The target is a protein from Xanthomonadales bacteria, annotated as an antibiotic biosynthesis monooxygenase.

Target sequence: MSAGDAGIGLVVLYRWRLRPGAEDAFVQAWREITETLLRHGSFGSRLHRGDDGLWYGYAQWPDAATRAAATAAGAVDPALFARMSACIEASFPEIALAPVADLLRLPHNPTPG

The site combines alanine-rich helical surface with neighboring loops and strands. Our starting point is a 79-residue minibinder that meets it with its first and third helices.

Starting binder: QIVFFGFVQNQISQLEQLGPEYAKEFIKLLEKNGLKEKMFKPKKPNGEYSEDPAKMVEFLNKIFVKFMRKVVKDLKKKQ

The two are predicted to dock like this:
Amino acid sequence: MSAGDAGIGLVVLYRWRLRPGAEDAFVQAWREITETLLRHGSFGSRLHRGDDGLWYGYAQWPDAATRAAATAAGAVDPALFARMSACIEASFPEIALAPVADLLRLPHNPTPG
Amino acid sequence: QIVFFGFVQNQISQLEQLGPEYAKEFIKLLEKNGLKEKMFKPKKPNGEYSEDPAKMVEFLNKIFVKFMRKVVKDLKKKQ
Repeated sequence: MSAGDAGIGLVVLYRWRLRPGAEDAFVQAWREITETLLRHGSFGSRLHRGDDGLWYGYAQWPDAATRAAATAAGAVDPALFARMSACIEASFPEIALAPVADLLRLPHNPTPG
Repeated sequence: QIVFFGFVQNQISQLEQLGPEYAKEFIKLLEKNGLKEKMFKPKKPNGEYSEDPAKMVEFLNKIFVKFMRKVVKDLKKKQ
């Protein structure tokens, strides 16, 4: 574990092409999945619309074992996975990334009320 | 169908990160359930899927979750 870091040992990059018109439903299902995973050790995710027509998910975990434990707990309801999958026209293999350097800085975010 | 292929590849990739033998055992488990890795290769982008992809994803996820429980127990023994 890197000194002074948030302890992010695994990043997963997801890539999807969505069915036209299914974007809002996809975002809702993806959000619910992400919220569930946050309760099972995830360090969160970001969802992006690429200028190439694909959608990109960036997910952070402390390590692969923590991600495996969330899966083993059955954290995400299979029906929820199916709901998200119904919005997807094409899904590509995930890319597992090992963090090497982290100089990311977030702007000041308002604290939720 | 491409959703299919990516889903199984993601399961295998996750297991390989934990240990290559886990991925091999999972593939054997899929074959025992009548599901061979070759059956999950993507169709052409415009090919229509004749089976319900959501039911297949649900089925594969159930198998994966059950298998992952065994993997997590095994990893805890090694700690």

Every structure and binding effect here is a computational prediction, and none has been measured. Each design adds substitutions to the working design, meaning the best binder so far, and is compared with it.

## Design 1: positions 64 and 68

As for F64->M/M68->L, the binder ends up with far worse predicted binding. In the starting binder's third helix, F64 rests on the target's T71, while M68 spans target residues A68, T71 and A72. Both replacements are hydrophobic too, yet the new binder cannot be placed reliably. Shape may matter on this patch, though we can't tell which substitution is responsible.

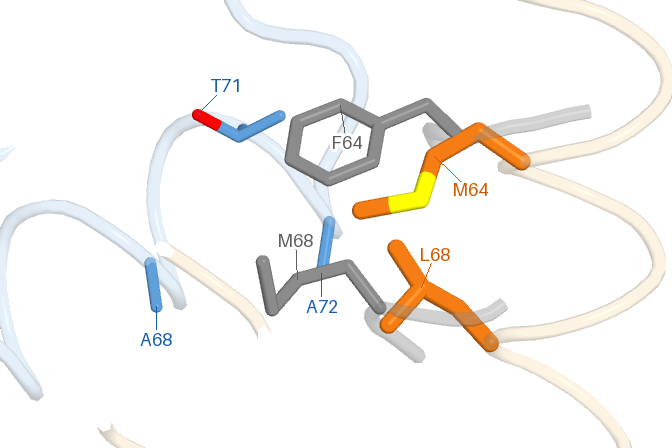
F64->M/M68->L beside target A68, T71 and A72, with old side chains in gray, new ones in orange and target residues in blue. Here and below, any dashes link polar atoms that lie close in one sampled model; the text follows the consensus of the predictions, so the two can differ.

## Design 2: positions 9 and 10

Let's talk about Q9->L/N10->F. It is predicted to hurt binding. In the first helix, Q9 lies against target P93, and N10 hydrogen-bonds to the backbone of target E94. Phenylalanine's side chain cannot make that bond, which is one plausible cost, but the new pose is too uncertain to check.

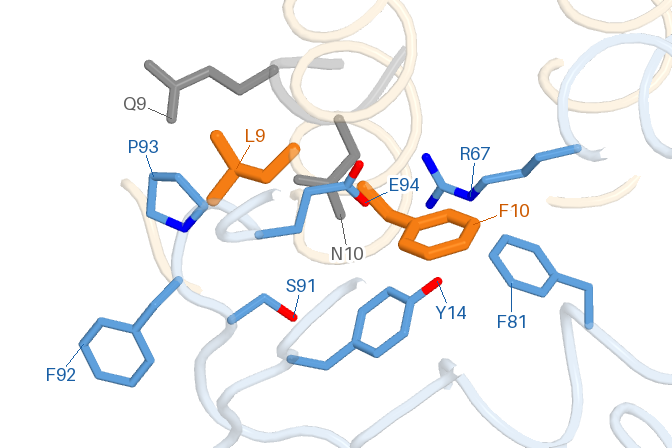
Q9->L/N10->F near target F92, P93 and E94.

## Design 3: positions 46 and 47

What N46->D/G47->E produces is tighter predicted binding. Neither original loop residue has a steady contact, and their acidic replacements only graze the target, D46 at F92 and E47 at S91, F92 and P93.

The clearer gains lie elsewhere. Binder Q17 now hydrogen-bonds to target E94 and touches A96, while binder N61 reaches target P78. The loop may therefore act indirectly, by adjusting how the binder sits. Both substitutions enter the working design.

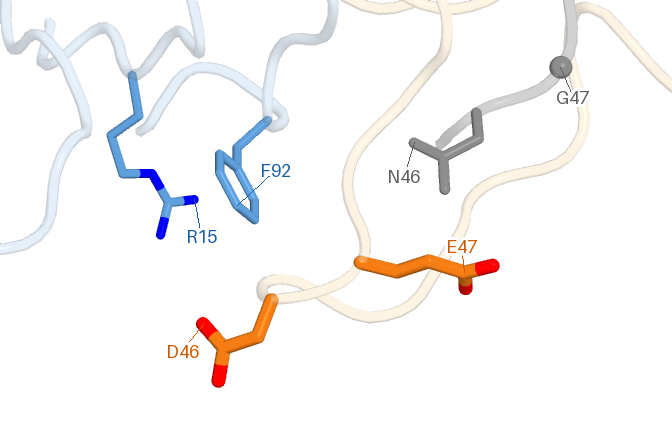
N46->D/G47->E near target R15 and F92, with the old binder overlaid on the new pose.

## Design 4: positions 46 and 69

As for D46->V/R69->F, the binder is expected to bind worse. In the loop, valine gives up the faint contact with target F92. In the third helix, F69 still touches target A72 but cannot replace arginine's hydrogen bond to that residue's backbone, a likely cost. Binder E58 and N61 also slip off target A82 and P78, respectively.

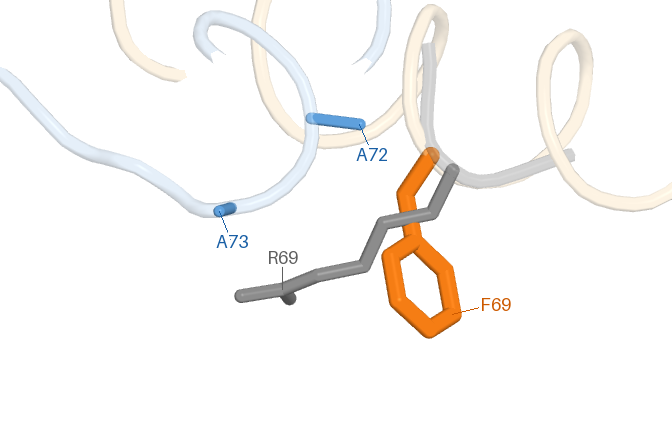
R69->F beside target A72 and A73.

## Design 5: positions 7 and 50

Let's talk about F7->M/S50->L. It leaves predicted binding about the same. F7, in the first helix, sits against target F81, and S50, in the loop, brushes target E89. Neither replacement keeps a steady contact, which suggests that these interactions contribute little here. The working design stays as it is.

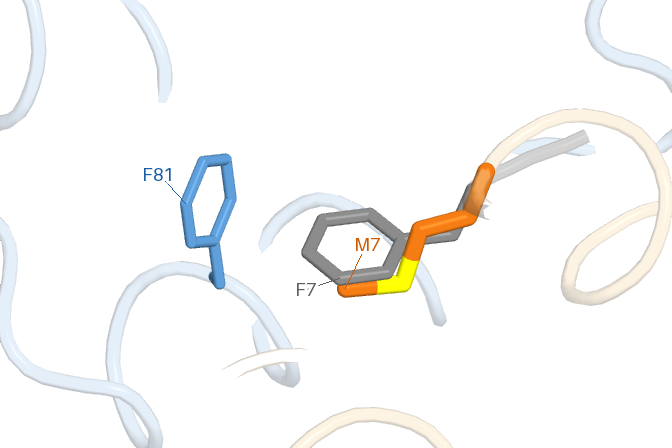
F7->M beside target F81.

## Design 6: positions 10, 51 and 68

What N10->Q/E51->Q/M68->L produces is weaker predicted binding. Q10, a carbon longer than asparagine, still touches target E94 but misses its backbone hydrogen bond. In the loop, Q51 stays against target S85 and I88, but trades glutamate's hydrogen bonds to S85 and S91 for a backbone pairing with E89.

L68 keeps methionine's packing partners, while binder E58 and N61 lose target P78, and N61 also leaves F81. The missing hydrogen bonds or the looser packing could each explain the decline.

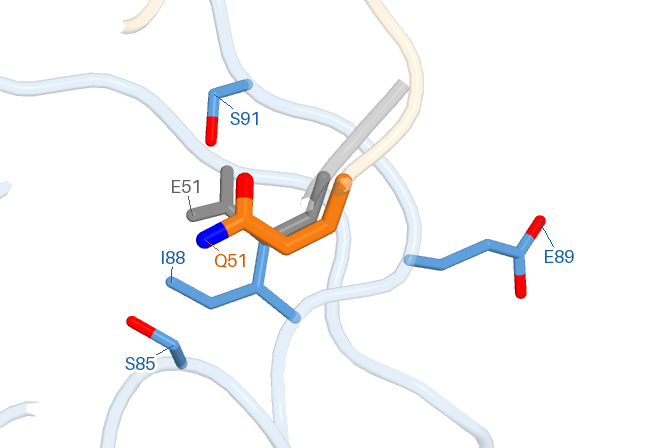
E51->Q among target S85, I88, E89 and S91.

## Design 7: positions 14, 45 and 68

As for Q14->Y/P45->D/M68->F, modelled binding ends up far worse. In the working design, first-helix Q14 leans on target R67, the loop backbone at P45 hydrogen-bonds to target R15, and M68 covers the patch around target T71. Bulky rings might crowd the helical surface, and removing proline might loosen the loop, but no dependable pose emerges to test either idea.

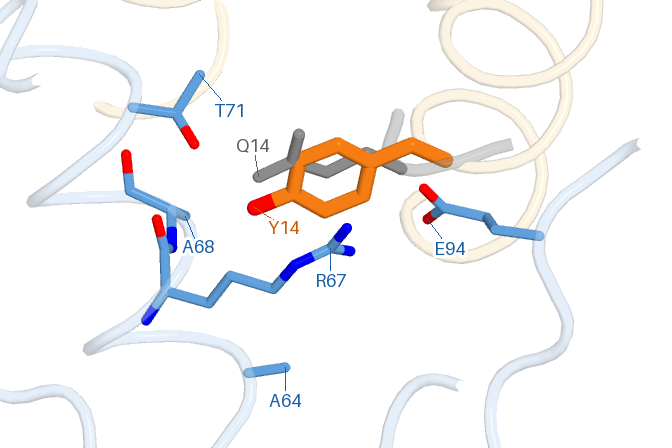
Q14->Y near target A64, R67, A68, T71 and E94.

## Design 8: positions 58 and 61

Let's talk about E58->F/N61->Y. It is predicted to help binding. Both positions are in the third helix. F58 keeps glutamate's contacts with target P78 and A79 but drops A82, and Y61 meets target P78 and F81, just as asparagine does.

Aromatic rings offer broad faces to proline and phenylalanine, so the gain may come from better packing on the same partners. It comes even though binder Q17 loses its hydrogen bond to target E94. The working design takes both substitutions.

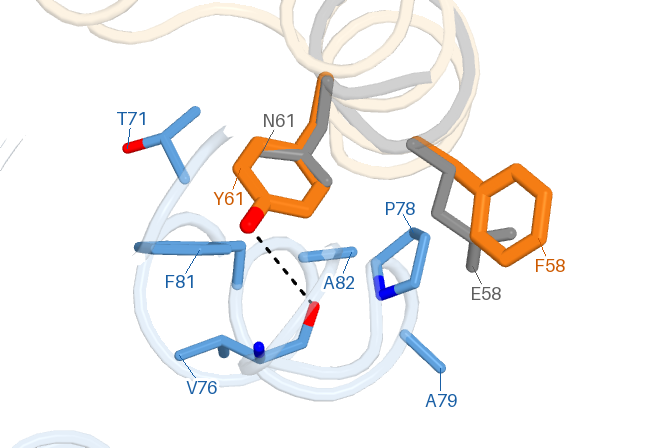
E58->F/N61->Y near target V76, P78, A79, F81 and A82.

## Design 9: positions 61 and 64

What Y61->F/F64->G produces is much weaker predicted binding. F61 keeps target P78 and F81 and adds V76, whereas G64 loses its hold on target T71. Binder A54 also leaves target A82. Glycine is the likelier culprit, since it removes a whole side chain and tends to destabilize helices, although the loss of tyrosine's hydroxyl is not tested separately.

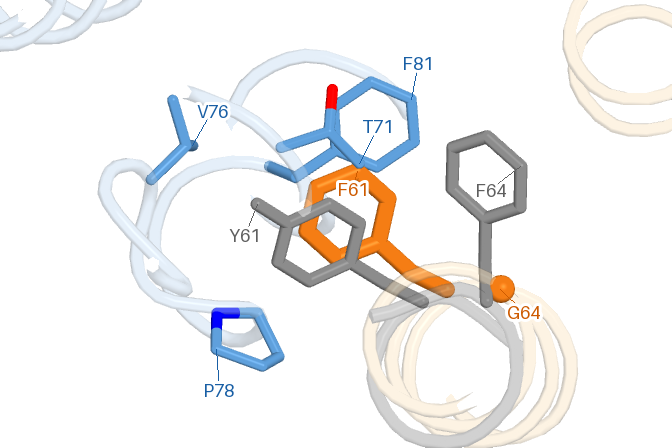
Y61->F/F64->G near target T71, V76, P78 and F81.

## Design 10: positions 50, 64 and 69

As for S50->Q/F64->M/R69->K, the binder is predicted to bind worse. Q50 skims target E89 and A90 as serine does, M64 still meets target T71, and K69 preserves the hydrogen bond to the backbone of target A72. Binder E51 even gains a hydrogen bond to target S85. The contacts don't explain this result, though flexible methionine may fill the space less well than a ring.

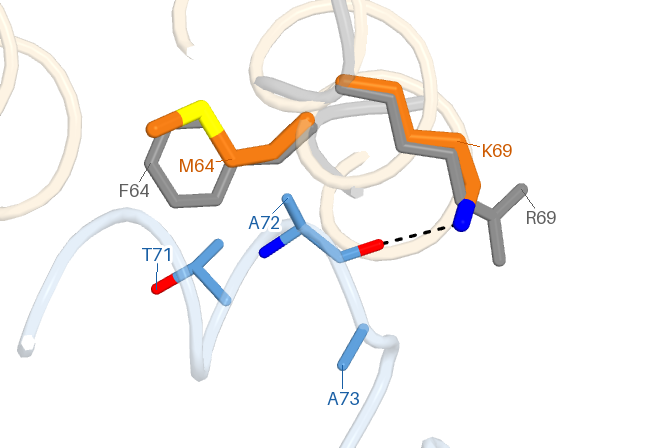
F64->M/R69->K beside target T71, A72 and A73.

## Design 11: positions 54 and 69

Let's talk about A54->V/R69->L. It is expected to hurt binding. Near the start of the third helix, the larger V54 shifts from target A82 to A86. L69 stays against target A72 but has no side-chain donor for the backbone hydrogen bond, and binder E48 loses target A90. Either the altered fit or the missing bond could matter.

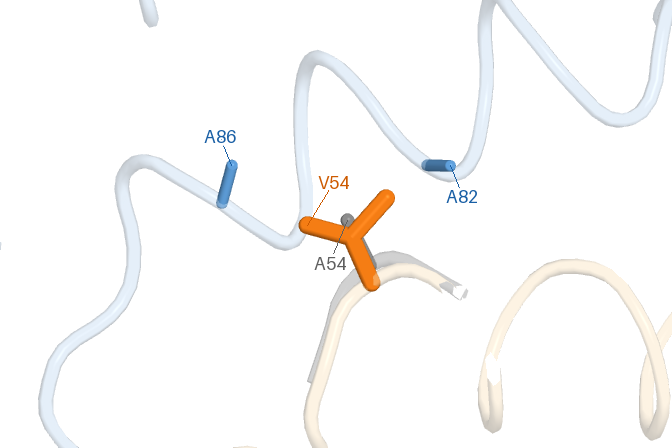
A54->V beside target A82 and A86.

## Design 12: positions 57 and 64

What V57->A/F64->L produces is weaker binding in the prediction. Valine's branched side chain reaches from the third helix to target F81, A82 and S85, while alanine reaches only F81. L64 still touches target T71, with less surface to offer than phenylalanine. Trimming both side chains probably leaves the interface less well filled.

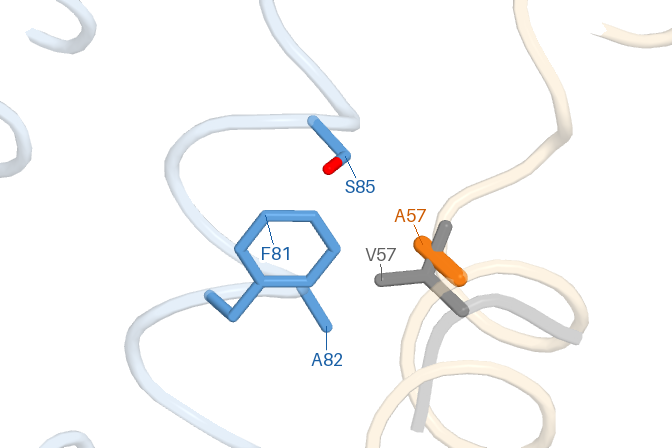
V57->A beside target F81, A82 and S85.

## Design 13: positions 54 and 69

As for A54->Y/R69->Y, predicted binding ends up worse. Y54 keeps target A82 and adds a hydrogen bond to the backbone of target A79. Y69, however, loses arginine's hydrogen bond and only grazes target A72. A new bond in one place apparently doesn't make up for the other changes.

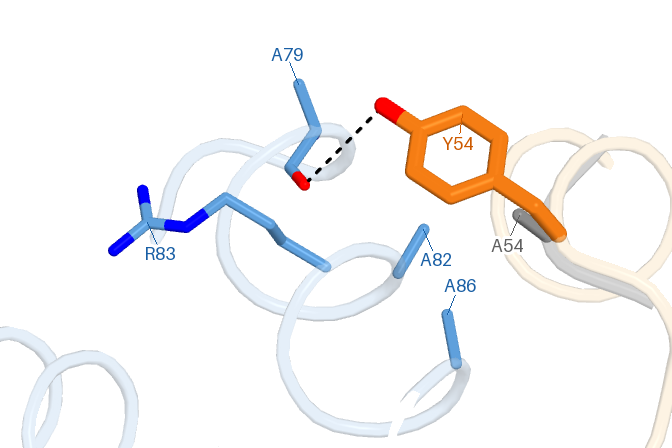
A54->Y near target A79, A82, R83 and A86.

## Design 14: positions 7, 46 and 52

Let's talk about F7->P/D46->G/D52->A. It makes little difference to predicted binding. P7 still touches target F81, although proline usually strains a helix, and G46 brushes target F92 much as aspartate does. Loop residue 52 loses its backbone hydrogen bond to target S85, but binder E51 gains a bond to that serine, perhaps compensating. These substitutions are not kept.

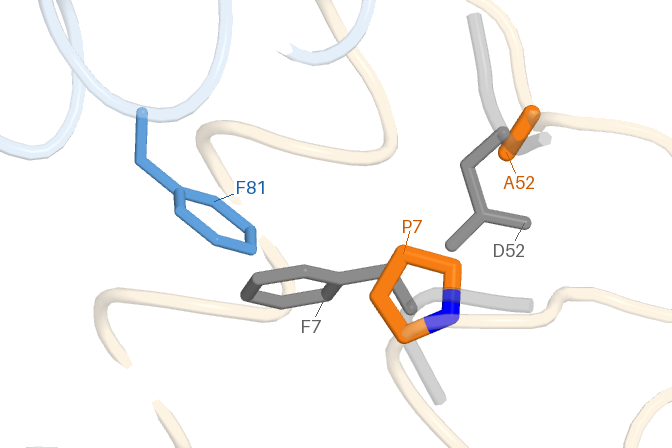
F7->P/D52->A, shown with target F81.

## Design 15: positions 64 and 72

What F64->L/V72->L produces is far weaker predicted binding. L64 remains on target T71. Further along the third helix, L72 keeps valine's contacts with target A68 and A72 and adds A69.

Design 12 also carries F64->L and suffers less, which hints that the longer side chain at 72 fits poorly against these alanines. That design has a second substitution of its own, so the comparison is only suggestive.

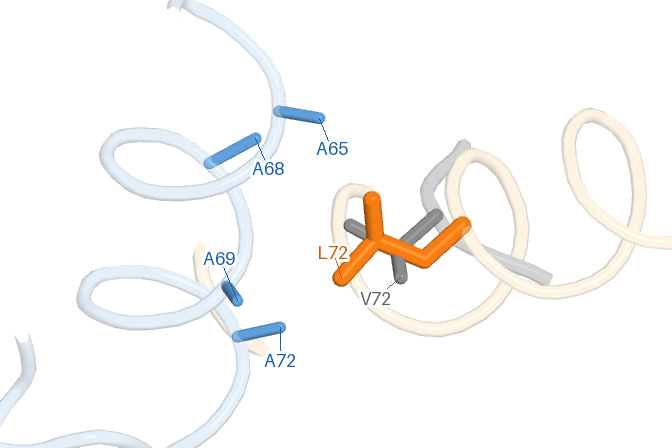
V72->L beside target A65, A68, A69 and A72.

## Design 16: positions 47 and 49

As for E47->A/Y49->L, the binder is expected to bind about as well as before. The loop loses E47's light contacts and Y49's packing on target F92 and P93, along with the backbone pairing between Y49 and target S91. Binder E48 also loses its salt bridge to target R17 and its contacts with A90 and F92.

Meanwhile, first-helix I2 settles on target A90, and V3 on I88 and E89, possibly making up the difference. The working design is unchanged.

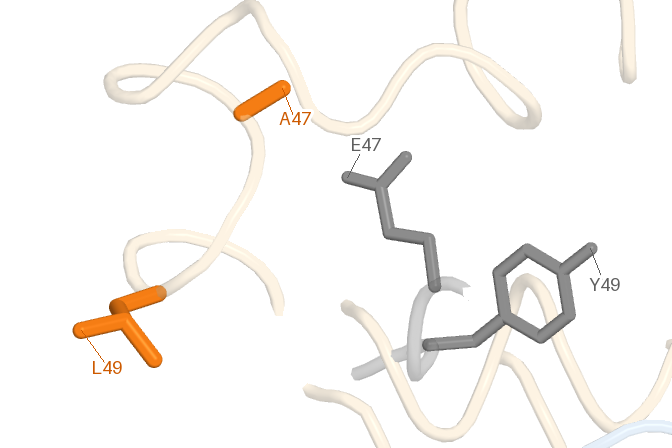
E47->A/Y49->L, with the old binder overlaid on the new pose and no target residue near enough to draw.

## Design 17: positions 7, 50 and 58

Let's talk about F7->I/S50->A/F58->E. It is predicted to help binding. I7 keeps the contact with target F81, A50 gives up serine's faint contacts with target E89 and A90, and the restored E58 touches target P78 and A79 just as phenylalanine does. Binder V3 gains target I88, while binder E48 loses target R17, A90 and F92.

The contacts don't single out a cause. Still, the ring at 58 appears dispensable, hinting that Y61 is the useful part of design 8. All three substitutions are carried forward.

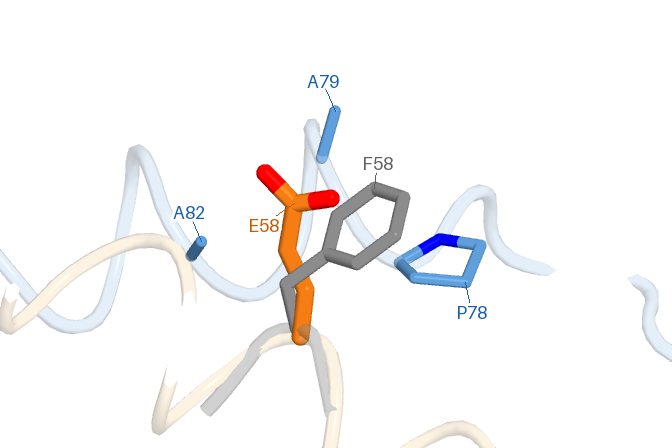
F58->E beside target P78, A79 and A82.

## What this target wants

Design 17 is the best overall, with a confidently modelled interface and far better predicted binding than the start. Its net substitutions are F7->I/N46->D/G47->E/S50->A/N61->Y.

Final binder: QIVFFGIVQNQISQLEQLGPEYAKEFIKLLEKNGLKEKMFKPKKPDEEYAEDPAKMVEFLYKIFVKFMRKVVKDLKKKQ

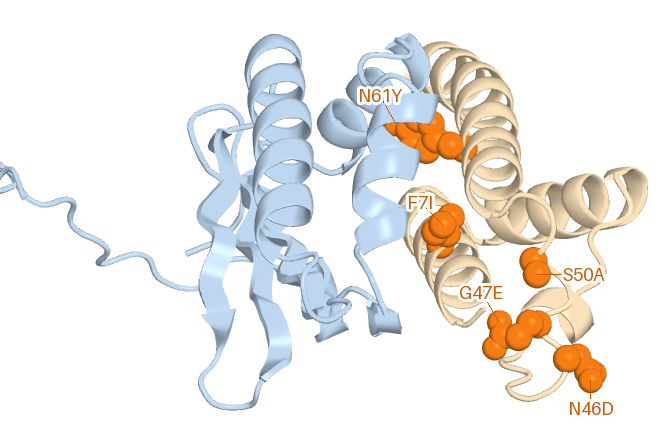
The final complex, with the target in pale blue, the binder in pale orange and the side chains that differ from the start as orange spheres.

The predictions favor a third helix with closely fitted, mostly hydrophobic side chains. That means valine at 57 against target F81, A82 and S85, tyrosine at 61 over target V76, P78 and F81, and phenylalanine at 64 on target T71. Methionine at 68 and valine at 72 cover the patch around target A68 and A72.

They also favor asparagine at 10 and arginine at 69, which hydrogen-bond to the target backbone at E94 and A72. The first helix adds packing through I2 and V3 on target A90 and I88, and through Q14 and L18 on target R67, A64 and A68. Position 7 and much of the loop look more forgiving, with acidic residues at 46 and 47 favored as a pair, and glutamate serves at 58.

Since substitutions always come in groups, the cautions for single positions are inferences. The predictions argue against shrinking 57 or 64, enlarging 54 or 72, and replacing N10, M68 or R69, even with a close chemical relative.